# A minibinder against 6-carboxy-5,6,7,8-tetrahydropterin synthase

The binder covers a surface of bacterial 6-carboxy-5,6,7,8-tetrahydropterin synthase made up of an N-terminal strand, a nearby helix and the loop leading into that helix. The starting design, a 63-residue minibinder, pairs its second strand with the target's strand and rests its first helix against the loop and helix. All structures and binding outcomes here are computational estimates, and none has been measured.

Target sequence: MGVYEVIVSSRFSARHGVALPGGVMEEPHEHVWVITASFRADELDENGFVIDFTKVQKALNEIVAELEGNDLNKLLANQNGSATAECLAEYLAGKLSQRVGRDVYYVRVSEAPGCSAAFYPTGEGT

Starting binder sequence: GPRRRARAEVSLEGLGRLDITVRFEADPDRVDDVEKGLLRLARTDADRERVRAAMARVRRELA

Predicted starting complex, target first:
């Protein structure tokens, strides 16, 4: 059986910093982050879609607008004041799934080439 | 000829401010459905032409 997949990505600039020894927060610095999301289905809907592309576009654009220019440490302020790609991927998967109305297959975030993390809401990465 | 079971992929950057890749089983009805969906993201005639060109390439590869 074939599996249909729609993969979308977008970019945003946002700041983050790493907690230093002694609990001092590193000065936040800006990255261009890439968010990638995958949706999968075994069957297309009656209009021939895995998912409504315009609903995905709207949801992702709204999320990117909320992140653009912001401090990710404040957004994810539950891990020693650090915003990691792993935590961001999980956070964004939840937000995107909620706004689209169905689970993403995964979300991957990257802060630099070769530096990415992915979250699979179902726990399956196969 | 044998039934085509190929997987096809189409990628477009900046379509509706979104980079999108669609992977699907490449039969004629699916190619048409994917094109229809991508055209709904297009905001300009240039975007529509980009979608049509990408799908024409997919159709040529399946021929």
């Amino acid at each position: 059986m074939g599996v249909y997949e729609v993969i979308v990505s977008s970019r945003f600039s946002a700041r983050h910093g790493v907690a230093l020894p002694g609990g001092v927060m590193e000065e936040p610095h800006e990255h261009v982050w890439v968010i990638t999301a995958s949706f999968r289905a075994d069957e297309l809907d009656e209009n021939g879609f895995v998912i409504d592309f315009t609903k995905v576009q709207k949801a992702l654009n709204e999320i990117v607008a909320e992140l653009e220019g912001n401090d990710l440490n404040k957004l994810l302020a539950n891990q020693n004041g650090s915003a990691t790609a792993e935590c961001l991927a999980e956070y964004l998967a939840g937000k995107l799934s909620q706004r689209v109305g169905r689970d993403v297959y995964y979300v991957r975030v990257s802060e630099a080439p070769g530096c990415s993390a992915a979250f699979y809401p179902t726990g399956e990465g196969t | 000829g044998p039934r085509r079971r190929a997987r096809a992929e189409v990628s477009l950057e900046g379509l509706g401010r979104l980079d999108i890749t669609v992977r699907f089983e490449a039969d004629p009805d699916r190619v048409d459905d994917v094109e229809k969906g991508l055209l709904r993201l297009a905001r300009t005639d240039a975007d529509r032409e980009r979608v049509r060109a990408a799908m024409a390439r997919v159709r040529r590869e399946l021929a």

Each variant is built from the best design so far, called the incumbent, and compared with it.

## The binder's first helix and the loop beyond it

Leu38Phe enlarges a binder helix residue that rests against target Phe53. The variant is predicted to be a worse binder than the incumbent, which is the starting design. It has no reliable placement on the target. One possibility is that the space beside Phe53 suits a leucine better than a rigid ring.

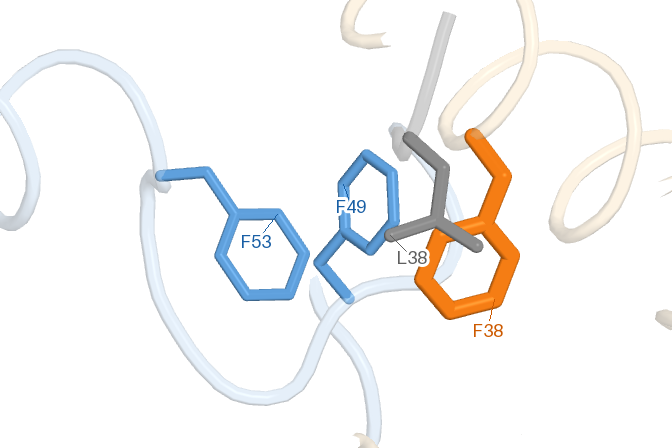
Leu38Phe near target Phe49 and Phe53, with the old side chain in gray, the new one in orange and target residues in blue. Throughout, dashed lines are the polar contacts of just the one model drawn; the text goes by what most predictions agree on, which may be fewer bonds.

Ala42Leu adds bulk at a binder loop position that makes no steady contact with the target. With this mutation, the binder is expected to hold the target less firmly. The modelled complex becomes uncertain, and the contacts do not explain why.

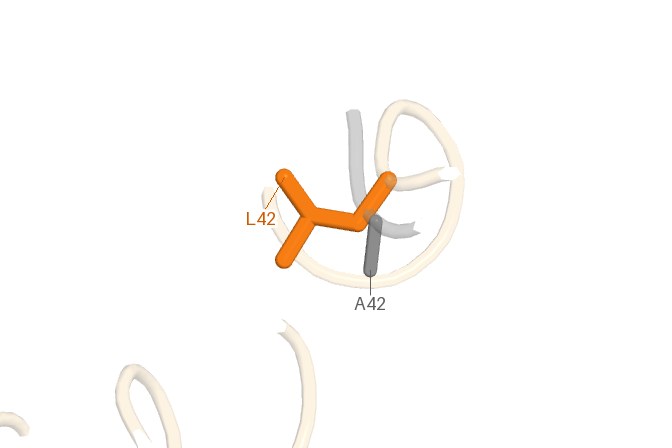
Ala42Leu laid onto the earlier design's pose, with no target residue close enough to draw.

## The paired strands

Val22Pro replaces a binder strand residue that sits against target Val6 and Phe53. Built from the incumbent, this variant is computed to be the weaker binder. No dependable binding mode emerges. Proline lacks an amide hydrogen and restricts the backbone, so it probably distorts the strand that pairs with the target.

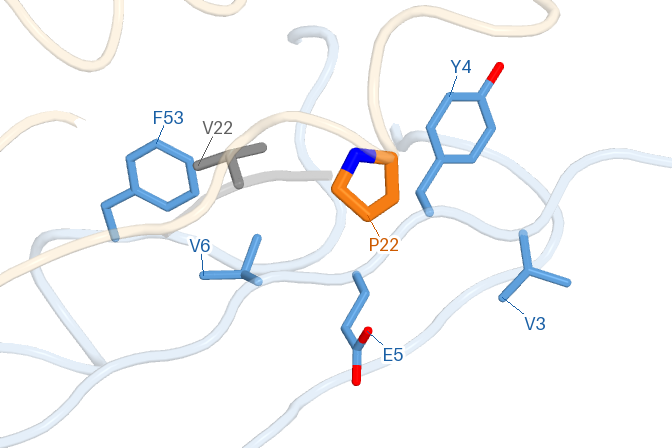
Val22Pro overlaid on the earlier design's pose, beside target Val3 through Val6 and Phe53.

Asp19Phe changes a binder residue that lies against target Ser9, shares a backbone hydrogen bond with it and forms a salt bridge with target Arg11. The model expects binding to fall. The variant's position is unresolved, but phenylalanine cannot keep the charge pairing and may be a poor match for these polar neighbours.

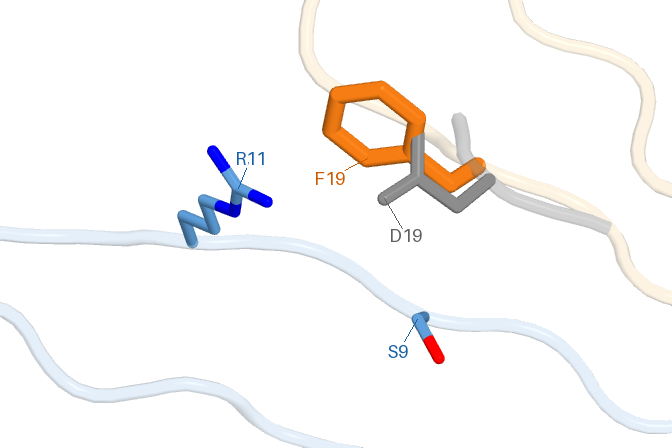
Asp19Phe beside target Ser9 and Arg11.

## The helix near target Tyr4 and Leu44

Arg30Leu and Lys36Asn come together in the binder's first helix. Arg30 hydrogen-bonds to target Tyr4 and leans on both Tyr4 and Leu44, while Lys36 has no steady partner on the target. The variant is predicted to bind far more tightly than the incumbent and replaces it, so both mutations carry forward.

Leu30 keeps the packing against Tyr4 and Leu44 without the hydrogen bond, and Asn36 still makes no steady contact. Elsewhere, the backbone of binder Gly16 gains a hydrogen bond to target Asn61. A compact nonpolar side chain plausibly suits the patch around Leu44 better than a long charged one, though the effects of the two mutations cannot be separated.

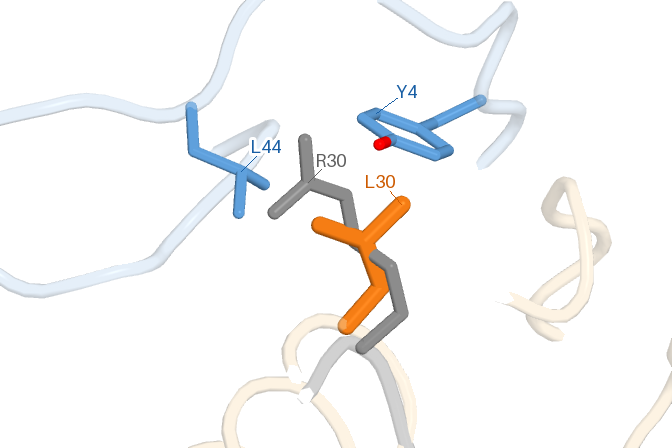
Arg30Leu beside target Tyr4 and Leu44.

## The strand and helix around target Phe53

Thr21Leu and Val22Lys alter neighbours on the binder strand. Thr21 pairs through its backbone with target Ile7, and Val22 contacts target Val6 and Phe53. The variant is predicted to be a far worse binder than the incumbent. It cannot be placed with confidence. Burying a lysine among nonpolar residues is a likely cost, but the loss of threonine may also matter.

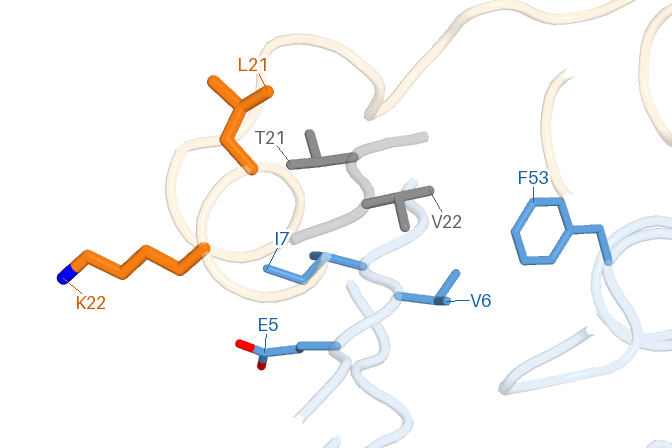
Thr21Leu and Val22Lys laid onto the earlier design's pose, with target Glu5, Val6, Ile7 and Phe53.

Arg17Tyr changes a binder loop residue that only grazes target Ser10 and Asn61, and Leu38Gln changes the helix leucine against target Phe53. With both, the binder is expected to hold the target much less firmly. No trustworthy complex results. A polar amide is probably a poorer partner for the Phe53 ring than leucine, although the loop mutation could share the blame.

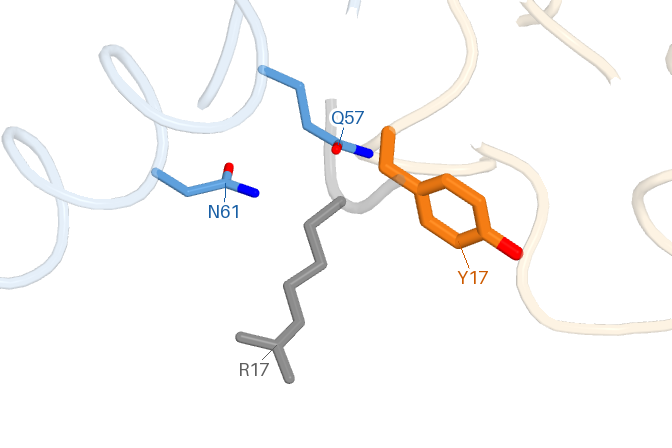
Arg17Tyr overlaid on the earlier design's pose, near target Gln57 and Asn61.

Arg17Ile replaces the same lightly engaged loop residue, this time alongside Ile20Trp. Binder Ile20 nestles among target Val6, Val8 and Phe53. Compared with the incumbent, this variant is modelled as much the weaker binder. Its docking is uncertain. Tryptophan may be too large for the space that isoleucine fills, but its effect is not isolated here.

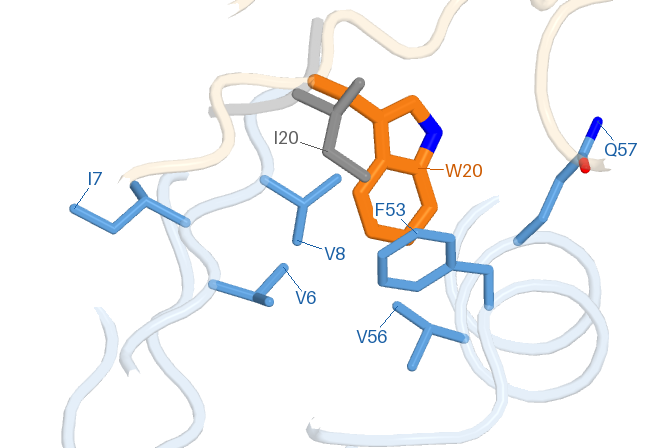
Ile20Trp among target Val6, Ile7, Val8, Phe53, Val56 and Gln57.

Ile20Lys, on its own, puts a charged side chain at that binder position facing target Val6, Val8 and Phe53. The model expects binding to fall sharply. It finds no convincing arrangement of the two chains, probably because lysine would have to shed water with no opposite charge in this cluster to compensate.

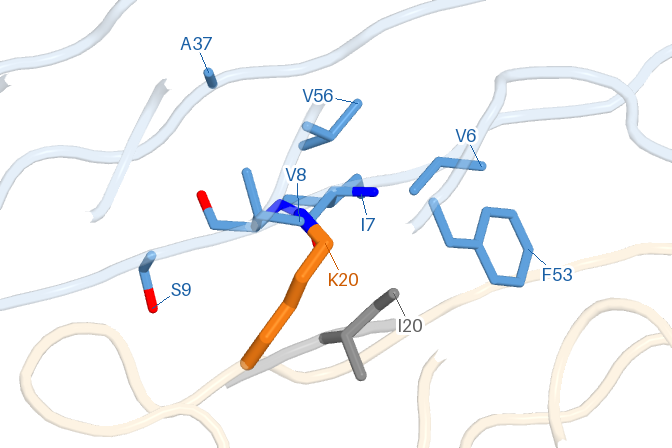
Ile20Lys laid onto the earlier design's pose, with target Val6 through Ser9, Ala37, Phe53 and Val56.

Thr21Trp and Arg40Ile span the binder's strand and helix. Thr21 makes its backbone bond to target Ile7, and in the incumbent Arg40 lies against target Thr54. By prediction, the variant should bind far less tightly. Its contacts cannot be read reliably. A bulky ring on the strand or a lost charge on the helix could be responsible, as could both.

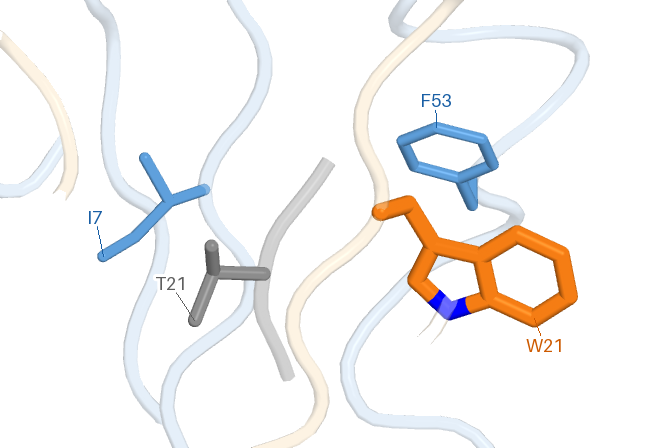
Thr21Trp with target Ile7 and Phe53.

Gly37Asn adds a side chain where the binder helix only brushes target Phe53. The variant is predicted to be a better binder and becomes the incumbent, carrying Asn37 forward with Leu30 and Asn36.

Asn37 now packs against Phe53. Binder Leu30 and Asp33 both gain contact with target Phe49, Leu30 leaves target Tyr4, and binder Arg7 reaches target Met1. The side chain seems to fill a gap left by glycine and may settle the helix toward the target loop. Replacing a flexible glycine could also steady the helix itself.

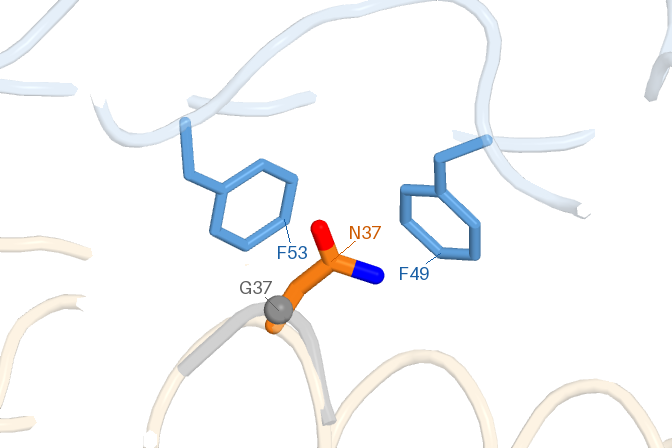
Gly37Asn beside target Phe49 and Phe53.

Ile20Thr makes the binder residue among target Val6, Val8 and Phe53 smaller and more polar, while keeping a branch at the beta carbon. With it, the binder is expected to hold the target far less firmly. There is no well-defined pose. Branching alone appears insufficient, and together with the lysine result this suggests that the site needs a nonpolar side chain of about isoleucine's size.

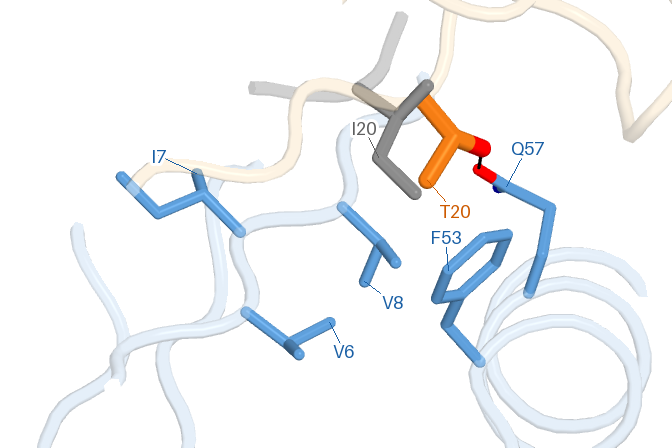
Ile20Thr with target Val6, Ile7, Val8, Phe53 and Gln57.

Asn37Gln lengthens the binder amide resting on target Phe53 by one methylene. The variant is computed to be neither appreciably stronger nor weaker, so the incumbent keeps Asn37.

Gln37 stays against Phe53 and adds hydrogen bonds to the backbone of target Ile51 and Phe53. Meanwhile binder Arg7 loses its packing with target Met1, binder Arg40 leaves target Thr54, and binder Arg43 loses its hydrogen bond to target Gln57. The gains and losses may roughly cancel.

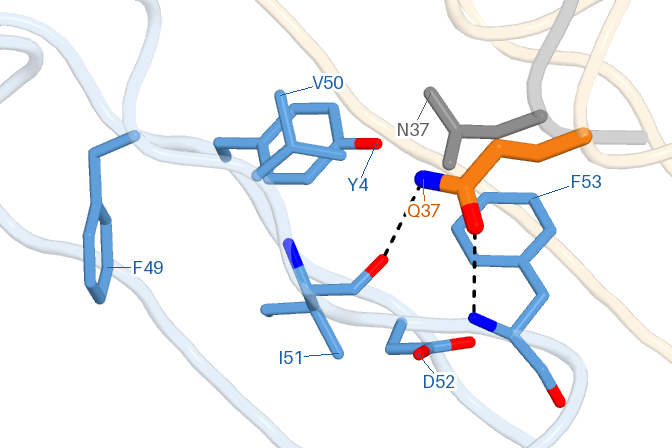
Asn37Gln with target Tyr4 and Phe49 through Phe53.

## Along the binder's strands and back to the helix

Leu15Ala trims a residue of the binder's first strand that has only marginal contact with target Gln57. It comes with Glu25Lys, which reverses the charge of a second-strand residue that touches target Val3 and pairs with its backbone. The model expects binding to drop steeply. No credible pose is available. Losing leucine might loosen the binder's own fold, or lysine might disturb the end of the strand pairing, but neither mutation is tested alone.

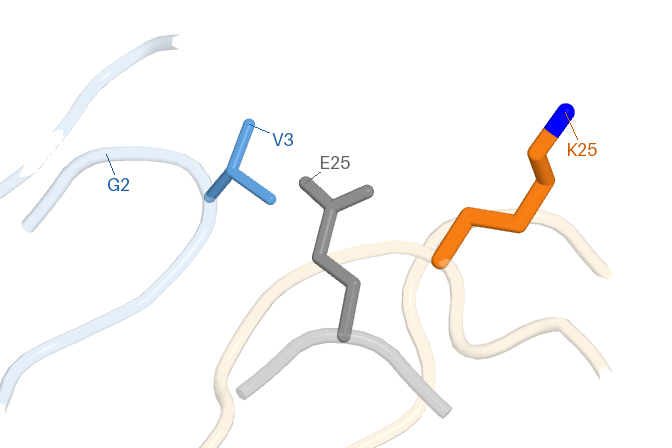
Glu25Lys overlaid on the earlier design's pose, near target Gly2 and Val3.

Thr21Asn exchanges one small polar side chain for another where the binder backbone bonds to target Ile7. The variant is predicted to bind much less tightly than the incumbent.

The bond to Ile7 survives, and binder Asn37 gains a hydrogen bond to the backbone of target Phe53. However, binder Leu30, Asp33 and Val34 all lose contact with target Phe49. Beta-branched threonine favors strand geometry more than asparagine does, so a change in the strand may be passed on to the seating of the helix.

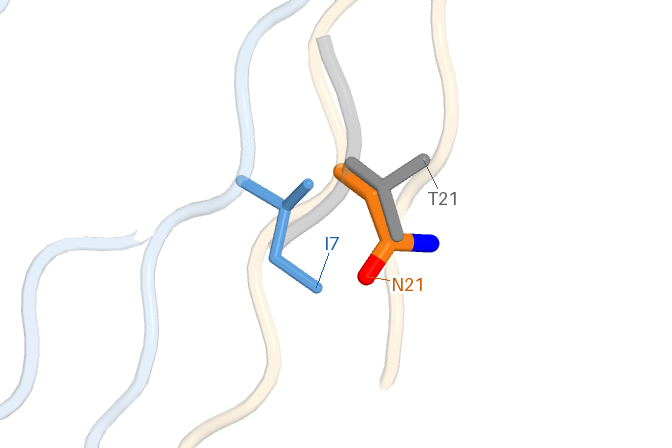
Thr21Asn beside target Ile7.

Leu38Phe returns, now in a binder carrying Leu30, Asn36 and Asn37, where Leu38 still touches target Phe53. The variant is modelled as a far worse binder than the incumbent.

Phe38 keeps the Phe53 contact. Binder Val22 gains packing with target Val6, Asn37 with target Phe49, and Arg40 hydrogen-bonds to target Thr54. In exchange, binder Arg7 no longer packs against target Met1, Leu18 leaves target Val8, and Gly16 loses its bond to target Asn61. The larger ring seems to fit only by shifting the binder, which would also agree with its earlier result.

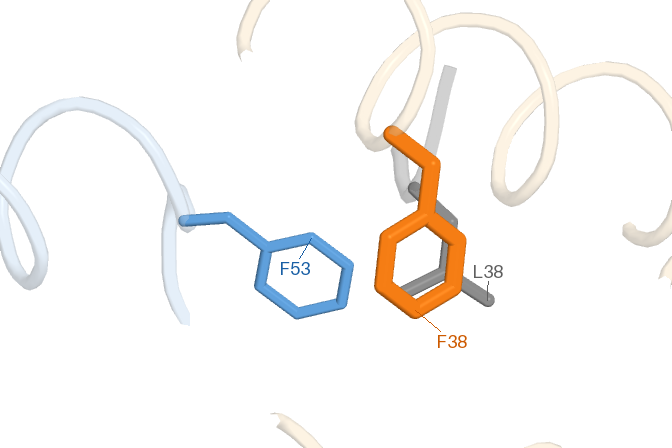
Leu38Phe beside target Phe53.

Asp19Glu keeps the negative charge but lengthens a binder residue whose contact in the incumbent is a backbone hydrogen bond with target Ser9. With this mutation, the binder is expected to hold the target much less firmly. Its placement becomes unreliable. The contacts do not explain so large an effect, since glutamate could in principle make the same backbone bond.

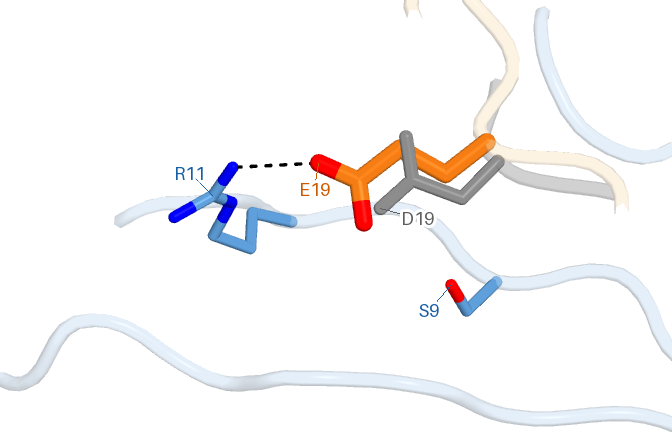
Asp19Glu beside target Ser9 and Arg11.

Thr21Tyr places an aromatic ring on the binder residue whose backbone pairs with target Ile7. Set against the incumbent, the variant is computed to be the weaker binder by a wide margin.

Tyr21 keeps the backbone bond and adds packing against Ile7. Binder Leu30 returns to target Tyr4, and Asn37 bonds to the backbone of target Ile51. Yet binder Leu30 and Asp33 leave target Phe49, and Gly16 loses its bond to target Asn61. As with Thr21Asn, removing threonine goes with lost Phe49 contacts, which suggests that its shape helps keep strand and helix engaged together.

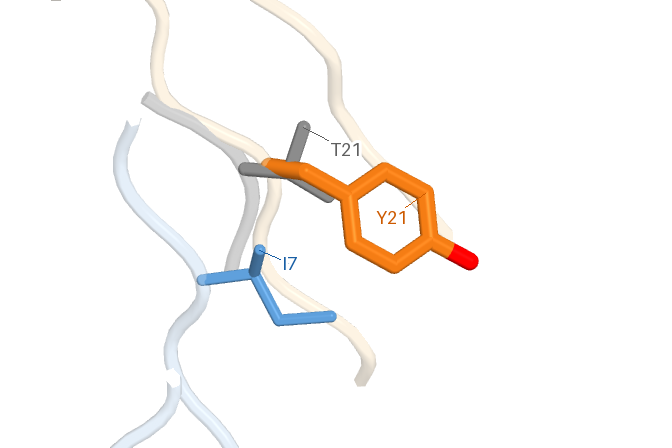
Thr21Tyr beside target Ile7.

## The whole interface

The best design overall carries Arg30Leu, Lys36Asn and Gly37Asn. It is predicted to bind far better than the starting design, and its interface is modelled with confidence.

Final binder sequence: GPRRRARAEVSLEGLGRLDITVRFEADPDLVDDVENNLLRLARTDADRERVRAAMARVRRELA

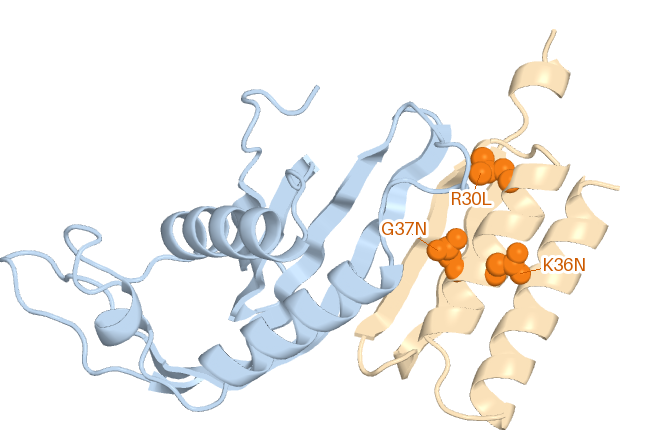
The final complex, with the target in pale blue, the binder in pale orange and the side chains that differ from the start as orange spheres.

The predictions favor a binder strand whose backbone at positions 19, 21, 23 and 25 pairs with target Ser9, Ile7, Glu5 and Val3, respectively, with binder Arg23 also forming a salt bridge to Glu5. Aspartate is preferred at 19 and threonine at 21, even over similar residues. Between the pairing positions, the nonpolar binder residues Leu18, Ile20, Val22 and Phe24 together cover target Tyr4, Val6, Val8, Phe53 and Leu60.

On the binder helix, the favored design has leucine at 30 against target Leu44 and Phe49, although this is tested only together with Asn36. Binder Asp33 and Val34 also cover Phe49. Around target Phe53, the predictions favor asparagine or glutamine at 37 and leucine at 38, with the unvaried Leu41 alongside. At the polar rim, binder Arg40 pairs with target Asp52, and binder Gly16 and Arg43 hydrogen-bond to the target helix.

The predictions argue against proline in the paired strand, charged or small polar residues at position 20, and aromatic replacements at 19, 21 or 38. They favor keeping the strand and helix seated together over adding a local contact at the expense of others.